Substitutions in a minibinder against a II/X family replication protein

The target is a phage/plasmid replication protein of the II/X family from Gammaproteobacteria.

Target sequence: ELELYNDSKIKQLLRDAYSTMTPKGNISYAKADRLFRFYMTLCDRGYQELKAHSSKATLHRNMRDLMAIGFSKADLQNLSEGERMPLAQVLNFSVA

Starting binder sequence: QSEAELLDAFLQEYENYKKKLKSYGYDELLDEMESEFRKVMKEVEENDFSLEELEKKFDKFLDFAENILEEAIIEAADKNQ

The predicted pose of the binder on its target:
């Protein structure tokens, strides 16, 4: 329950940070949702497993975009399989 | 990471977005994505960009391509109204 609540808040945080516009002016959450899926995969598999099975460029791009909203690089790289970032830490580093 | 690895990843992502966009059949959006891709590749060919500069140019294009695809998804949904 706490993990589901935290995941929901992180998804909303990403959508608030990475909403964009399509060429016709429609609101797009495509980037935010991609980053949320990456975050969930990172939490489920851990950083080392994901690094071993991802292109370096894609990993770097997604890590950078998570760090921009308050995730610590060290914390993300130290995630183990099944681990979650503490929500209070993410909220405290929110870049708004 | 090397320039070759960065370029390979970029080309793979571009082809993935292009394949998905083609399935929608919106020629104008496909032309827009391909036109921007050609501009980026021409700039890369004509300039001696650092690895960091290349990464930023490719990231910017991939964000643009992602939003073009989202436009196609939205247009397809509107067509069914």
């Amino acid at each position: 329950e706490l993990e589901l609540y935290n995941d929901s808040k992180i998804k909303q945080l990403l959508r608030d940070a990475y909403s964009t516009m399509t060429p016709k002016g429609n609101i797009s959450y495509a980037k935010a949702d991609r980053l949320f899926r990456f975050y969930m995969t990172l939490c489920d598999r851990g950083y080392q497993e994901l690094k071993a099975h991802s292109s370096k460029a894609t990993l770097h791009r997604n890590m950078r975009d998570l760090m921009a909203i308050g995730f610590s690089k060290a914390d993300l790289q130290n995630l183990s399989e099944g681990e979650r970032m503490p929500l209070a830490q993410v909220l405290n580093f929110s870049v708004a | 990471q090397s320039e070759a690895e960065l370029l390979d990843a970029f080309l793979q992502e571009y082809e993935n977005y292009k394949k998905k966009l083609k399935s929608y059949g919106y020629d104008e959006l496909l032309d827009e994505m391909e036109s921007e891709f050609r501009k980026v590749m021409k700039e890369v060919e004509e300039n001696d960009f650092s690895l960091e500069e290349l990464e930023k140019k490719f990231d910017k294009f991939l964000d643009f391509a992602e939003n073009i695809l989202e436009e196609a998804i939205i247009e397809a949904a509107d067509k069914n109204q």

All structures and binding effects described here are computed predictions, not measurements.

The first mutant, E66G, renders the binder far less potent in predicted binding. In the parent sequence, Glu66 on helix 3 rests against target Ala30 and forms a salt bridge with Arg34. Glycine can do neither and tends to loosen helices, which may be why no reliable bound arrangement emerges. Glu66 stays.

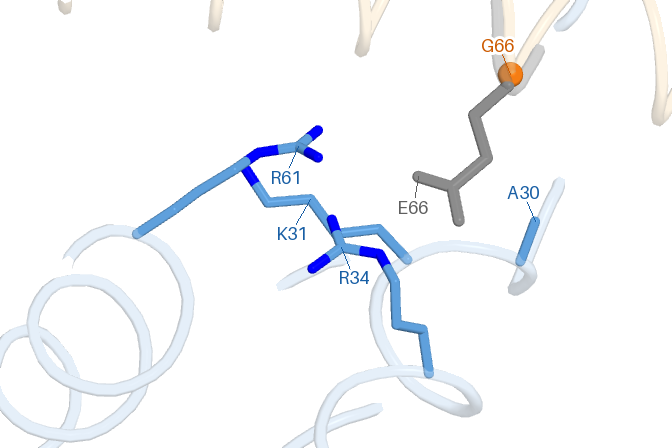
E66G laid onto the parent's pose near target Ala30 and Arg34, with the old side chain in gray, the new residue in orange and target residues in blue. Here and below, any dashes link polar atoms that lie close in one sampled model; some don't hold up in repeat predictions, and the text doesn't count them.

Introducing E55S/E70N into helix 3 sharply lowers predicted affinity. Binder Glu55 hydrogen-bonds to target His60, while Glu70 lies against target Thr22 and Ala30. Both replacements are shorter and uncharged, and the mutant cannot be placed with confidence. Neither substitution can be blamed alone, and both are discarded.

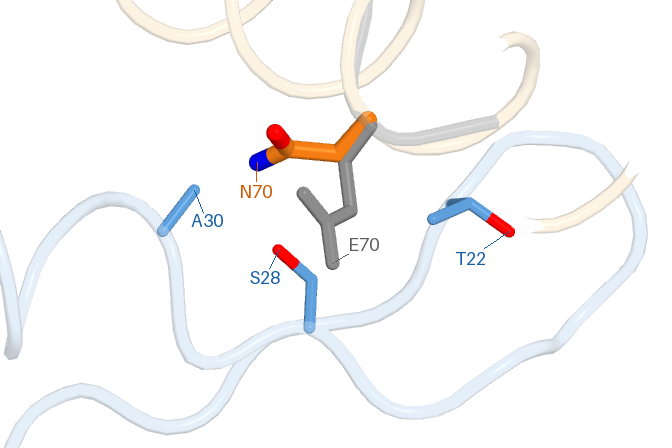
E70N laid onto the parent's pose, with target Thr22, Ser28 and Ala30.

Owing to L29M, the modelled complex strengthens. Neither leucine nor methionine at this helix 2 position touches the target consistently, so the contacts do not explain the gain. This mutant becomes the parent sequence.

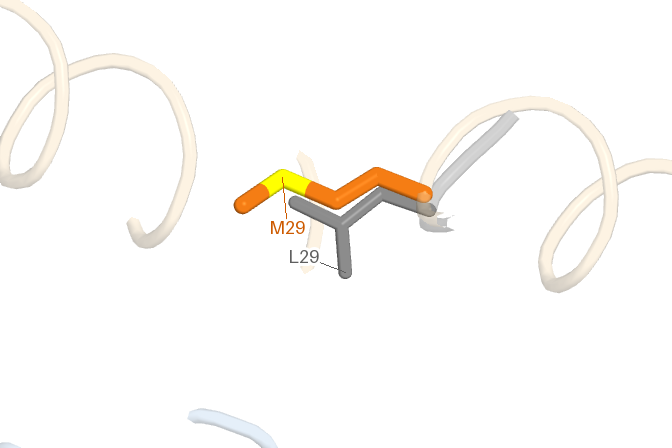
L29M, with no target residue near enough to draw.

The E5D mutant is predicted to bind better and is kept. Glu5, on helix 1, only grazes target Lys56 and Ala57. Aspartate retains the charge on a shorter side chain but has no lasting contact at this stage, leaving the reason for the gain unclear.

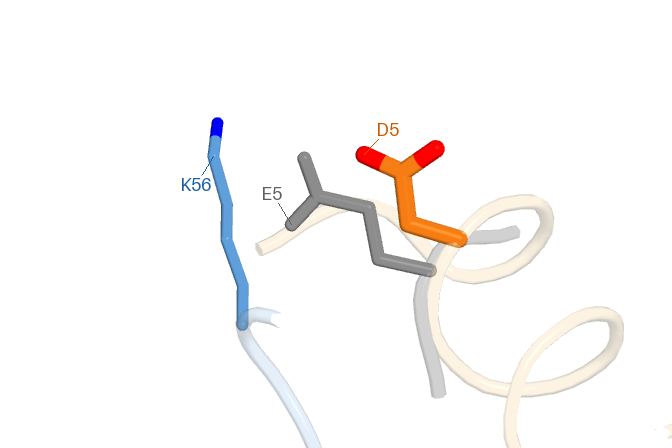
E5D beside target Lys56.

E66S renders the binder much less potent, according to the prediction. Serine is too short and lacks the charge to reproduce the glutamate's packing on target Ala30 and Arg34 and its salt bridge to the arginine. As with glycine, the binding mode becomes uncertain, suggesting that the acidic side chain itself matters. The parent sequence is unchanged.

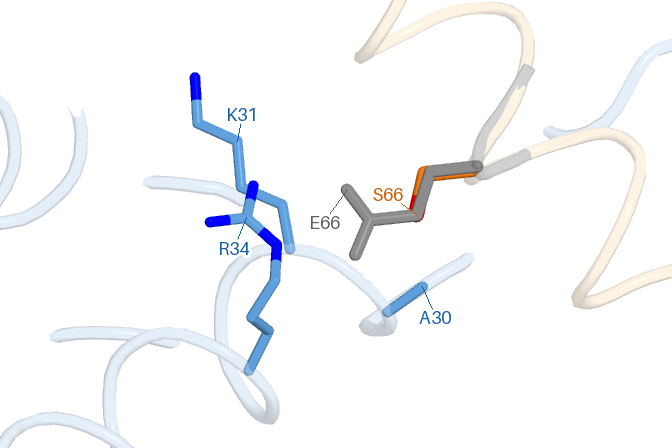
E66S laid onto the parent's pose, with target Ala30, Lys31 and Arg34.

Introducing M29Q greatly lowers computed affinity. In the current parent sequence, Met29 just brushes target Lys24. Glutamine makes no persistent contact, and binder Glu55 loses its hydrogen bond to target His60. Since leucine and methionine both fare better, a hydrophobic residue here may support the binder's own fold. Met29 is retained.

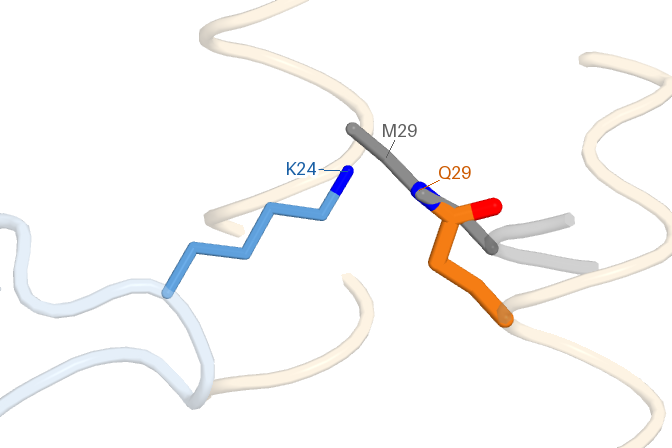
M29Q beside target Lys24.

Owing to D59N, the predicted complex weakens. Asp59, on helix 3, forms salt bridges with target Arg61 and Arg64. Asparagine still lies against Arg61 but forms neither bridge. Because the two side chains are nearly the same shape, the comparison points to charge as the useful property, and Asp59 stays.

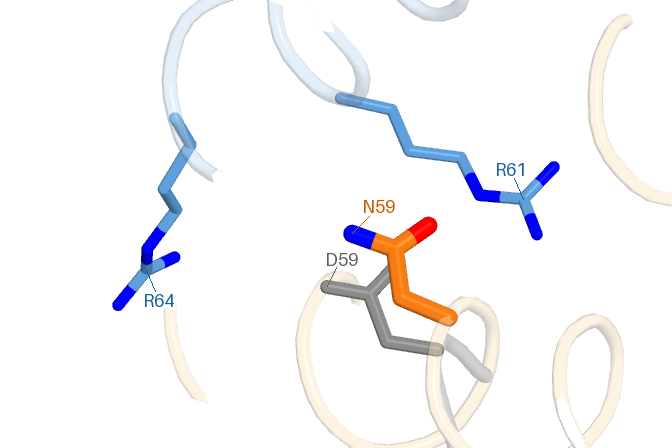
D59N with target Arg61 and Arg64.

The E32S mutant brings no clear gain or loss in predicted binding. Glu32, on helix 2, skims target Pro23, whereas serine has no regular partner. Binder Asp63 also stops packing against target Lys31. Neither contact appears to matter much, and the substitution is not carried forward.

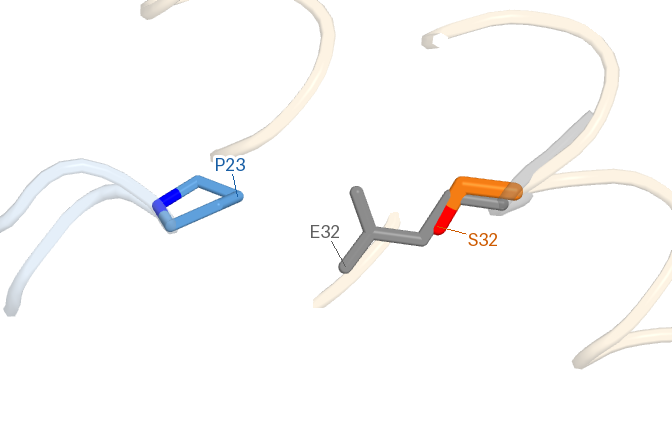
E32S beside target Pro23.

A9D/E71Q renders the binder more potent in the model. On helix 1, Ala9 hardly reaches target Ala57, but Asp9 packs against it, hydrogen-bonds to Ser55 and Thr58, and forms a salt bridge with Arg61. On helix 3, Gln71 preserves the glutamate's hydrogen bonds to target Thr22, Asn26 and the Lys24 backbone, and extends its packing to Pro23. Binder Asp63 loses its packing on target Lys31.

The new network around Asp9 is a plausible source of the gain, although the substitutions arrive together and cannot be credited separately. Both enter the parent sequence.

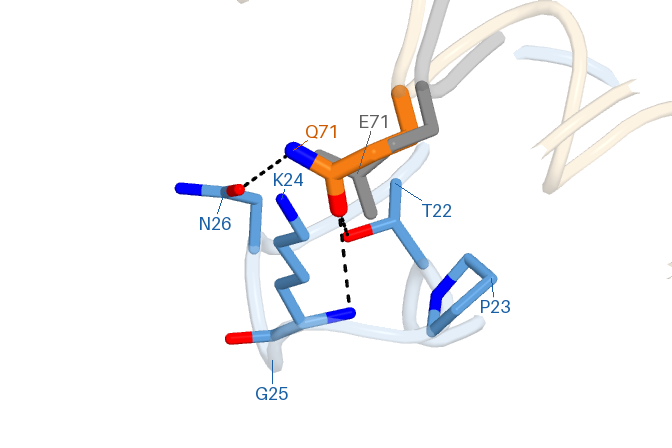
E71Q with the target stretch from Thr22 to Asn26.

Introducing E70R lowers expected affinity steeply. Binder Glu70 sits against target Thr22 and Ala30, and with arginine there is no dependable pose to inspect. A longer, positive side chain may crowd this site or be repelled by nearby target Lys31. The mutant is dropped.

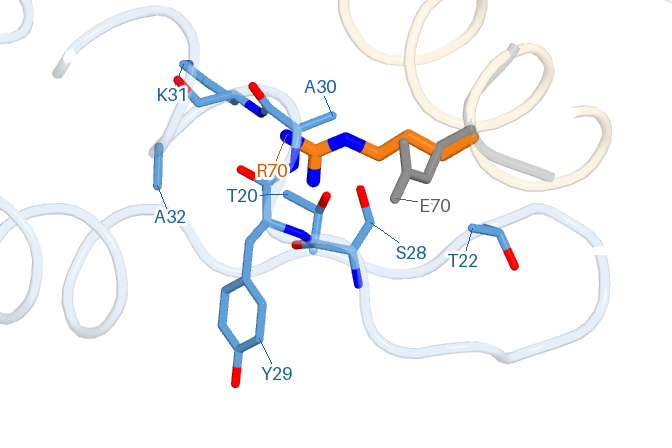
E70R laid onto the parent's pose, with target residues including Thr22, Ser28, Ala30 and Lys31.

Owing to E70A, the computed complex weakens. Alanine makes only glancing contact with target Thr22, Ser28 and Ala30, and binder Asn67 loses its hydrogen bonds to target Ser28 and the Met21 backbone. Glutamate may therefore both fill the space and steady a neighbor's contacts. Glu70 remains.

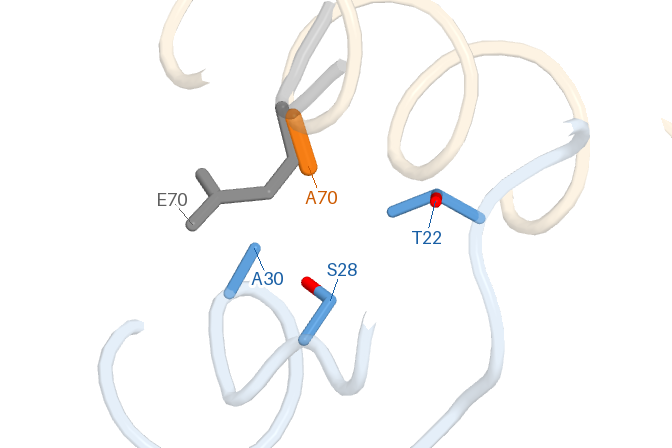
E70A with target Thr22, Ser28 and Ala30.

The Q1M mutant is a keeper, predicted to bind the target better. In the loop at the binder's N-terminus, Gln1 scarcely meets target Lys56. Methionine settles against target Ala57 and His60, and binder Asp9 gains packing on target Ser55. A flexible, nonpolar side chain probably suits the surface formed by the alanine methyl group and the histidine ring.

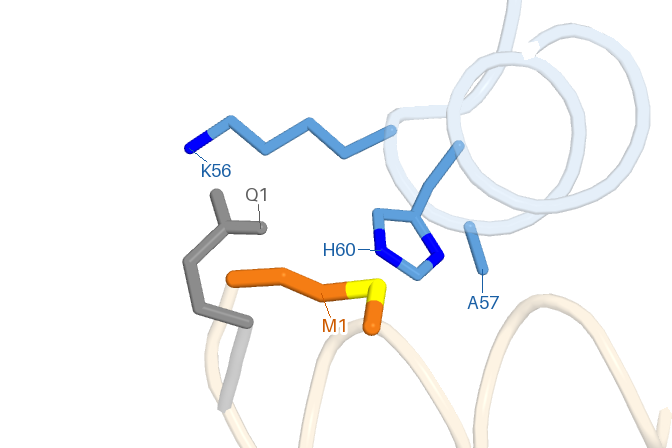
Q1M with target Lys56, Ala57 and His60.

K56P in the binder leaves its predicted potency about the same. Neither lysine nor proline at this helix 3 position holds a target contact. Binder Asp9 loses its packing on target Ser55, and binder Asp59 its salt bridge to target Arg61. Proline usually disturbs helices, and the contacts do not explain why it is tolerated here. It is not adopted.

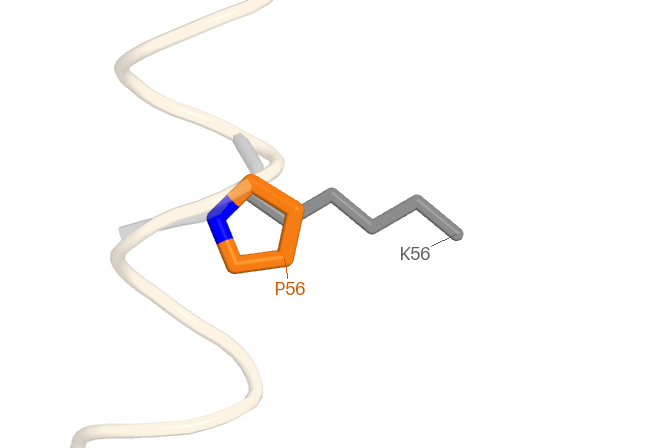
Binder substitution K56P, with no target residue near enough to draw.

Introducing D9L lowers modelled affinity by a wide margin. Leucine lies against target Lys56, Ala57 and His60, but gives up the hydrogen bonds to Ser55 and Thr58 and the salt bridge to Arg61. Other contacts shift too: binder Gln12 and Glu13 now meet target Ala57, and Glu13 hydrogen-bonds to the target's Thr58 backbone, while binder Met1 and Glu66 lose packing on target Ala57 and Arg34, respectively. The added contacts apparently cannot replace the polar network, so Asp9 stays.

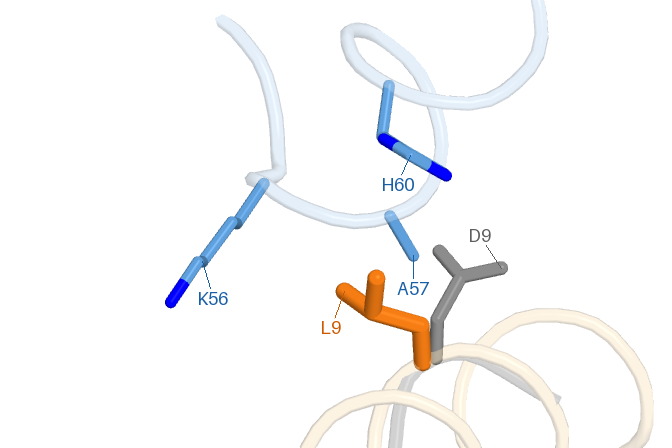
D9L with the parent binder laid onto the new pose, beside target Lys56, Ala57 and His60.

Owing to E70L, the complex is predicted to weaken. Leucine keeps contact with target Thr22 but trades Ala30 for Ser28, while binder Asp9 and Glu66 lose packing on target Ser55 and Arg34, respectively. Taken with alanine and arginine, this suggests that bulk alone is insufficient and that glutamate's shape or charge matters. Leucine is set aside.

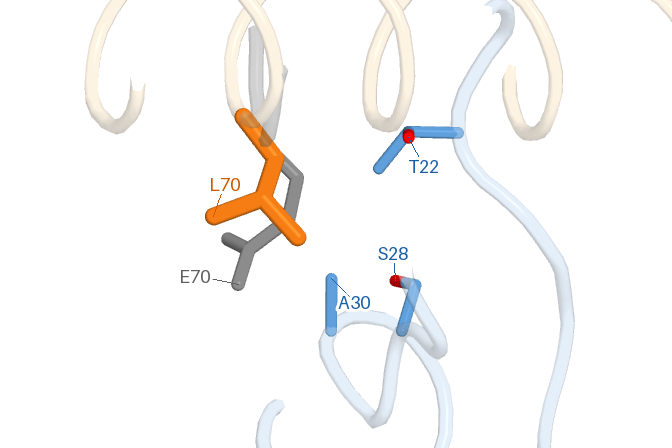
E70L with target Thr22, Ser28 and Ala30.

The M1Y mutant is expected to bind worse and is dropped. Tyrosine retains methionine's contacts with target Ala57 and His60 and adds Lys56, yet binder Asp9 no longer packs against target Ser55. The rigid ring may fit less comfortably than methionine despite touching more of the target.

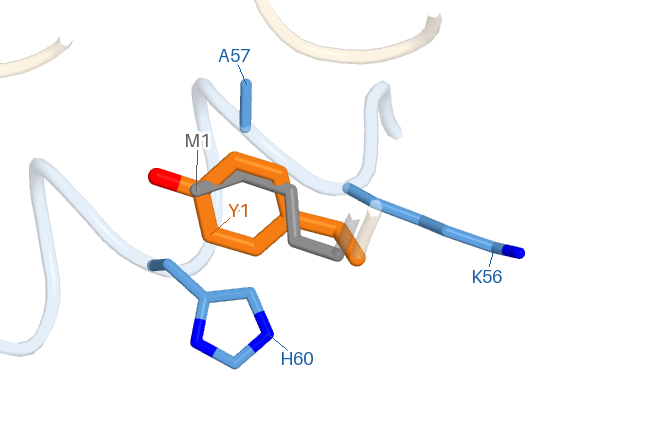
M1Y with target Lys56, Ala57 and His60.

The best design overall carries Q1M/E5D/A9D/L29M/E71Q. It is predicted to bind far better than the starting binder, with a confidently modelled interface in which Asp5 now forms a salt bridge with target Lys56.

Final binder sequence: MSEADLLDDFLQEYENYKKKLKSYGYDEMLDEMESEFRKVMKEVEENDFSLEELEKKFDKFLDFAENILEQAIIEAADKNQ

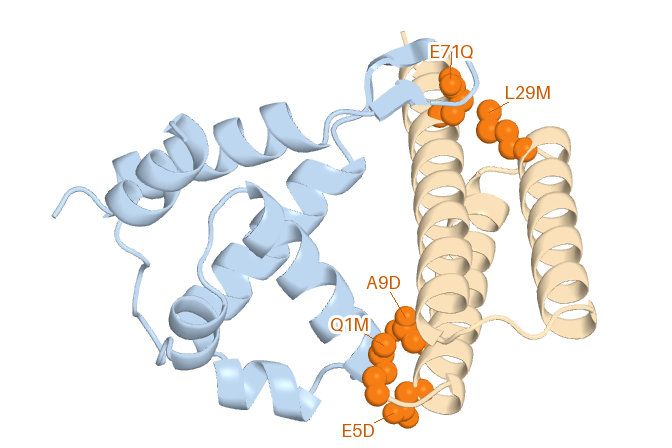
The whole final complex, with the target in pale blue, the binder in pale orange and side chains that differ from the start as orange spheres.

Against this target, the predictions favor acidic side chains facing its lysines and arginines. On binder helix 3, Asp59 pairs with target Arg61 and Arg64, and Glu66 with target Arg34. On helix 1, Asp9 links target Ser55, Thr58 and Arg61. Binder Asp5, Glu55, Asp63 and Glu75 add further salt bridges, though the need for each of those charges is not tested alone.

Around target Thr20 to Ala30, the favored design uses polar side chains that also pack closely: Asn67 and Gln71 supply hydrogen bonds, and Glu70 outperforms every replacement tried. Binder Ile74 adds a nonpolar contact with target Asn26. Methionine is preferred at binder position 1, against target Ala57 and His60, and at position 29, where its role is probably indirect.

The predictions argue against removing the acid at binder positions 9, 59 or 66, placing a small, hydrophobic or positive residue at 70, and using glutamine at 29 or tyrosine at 1.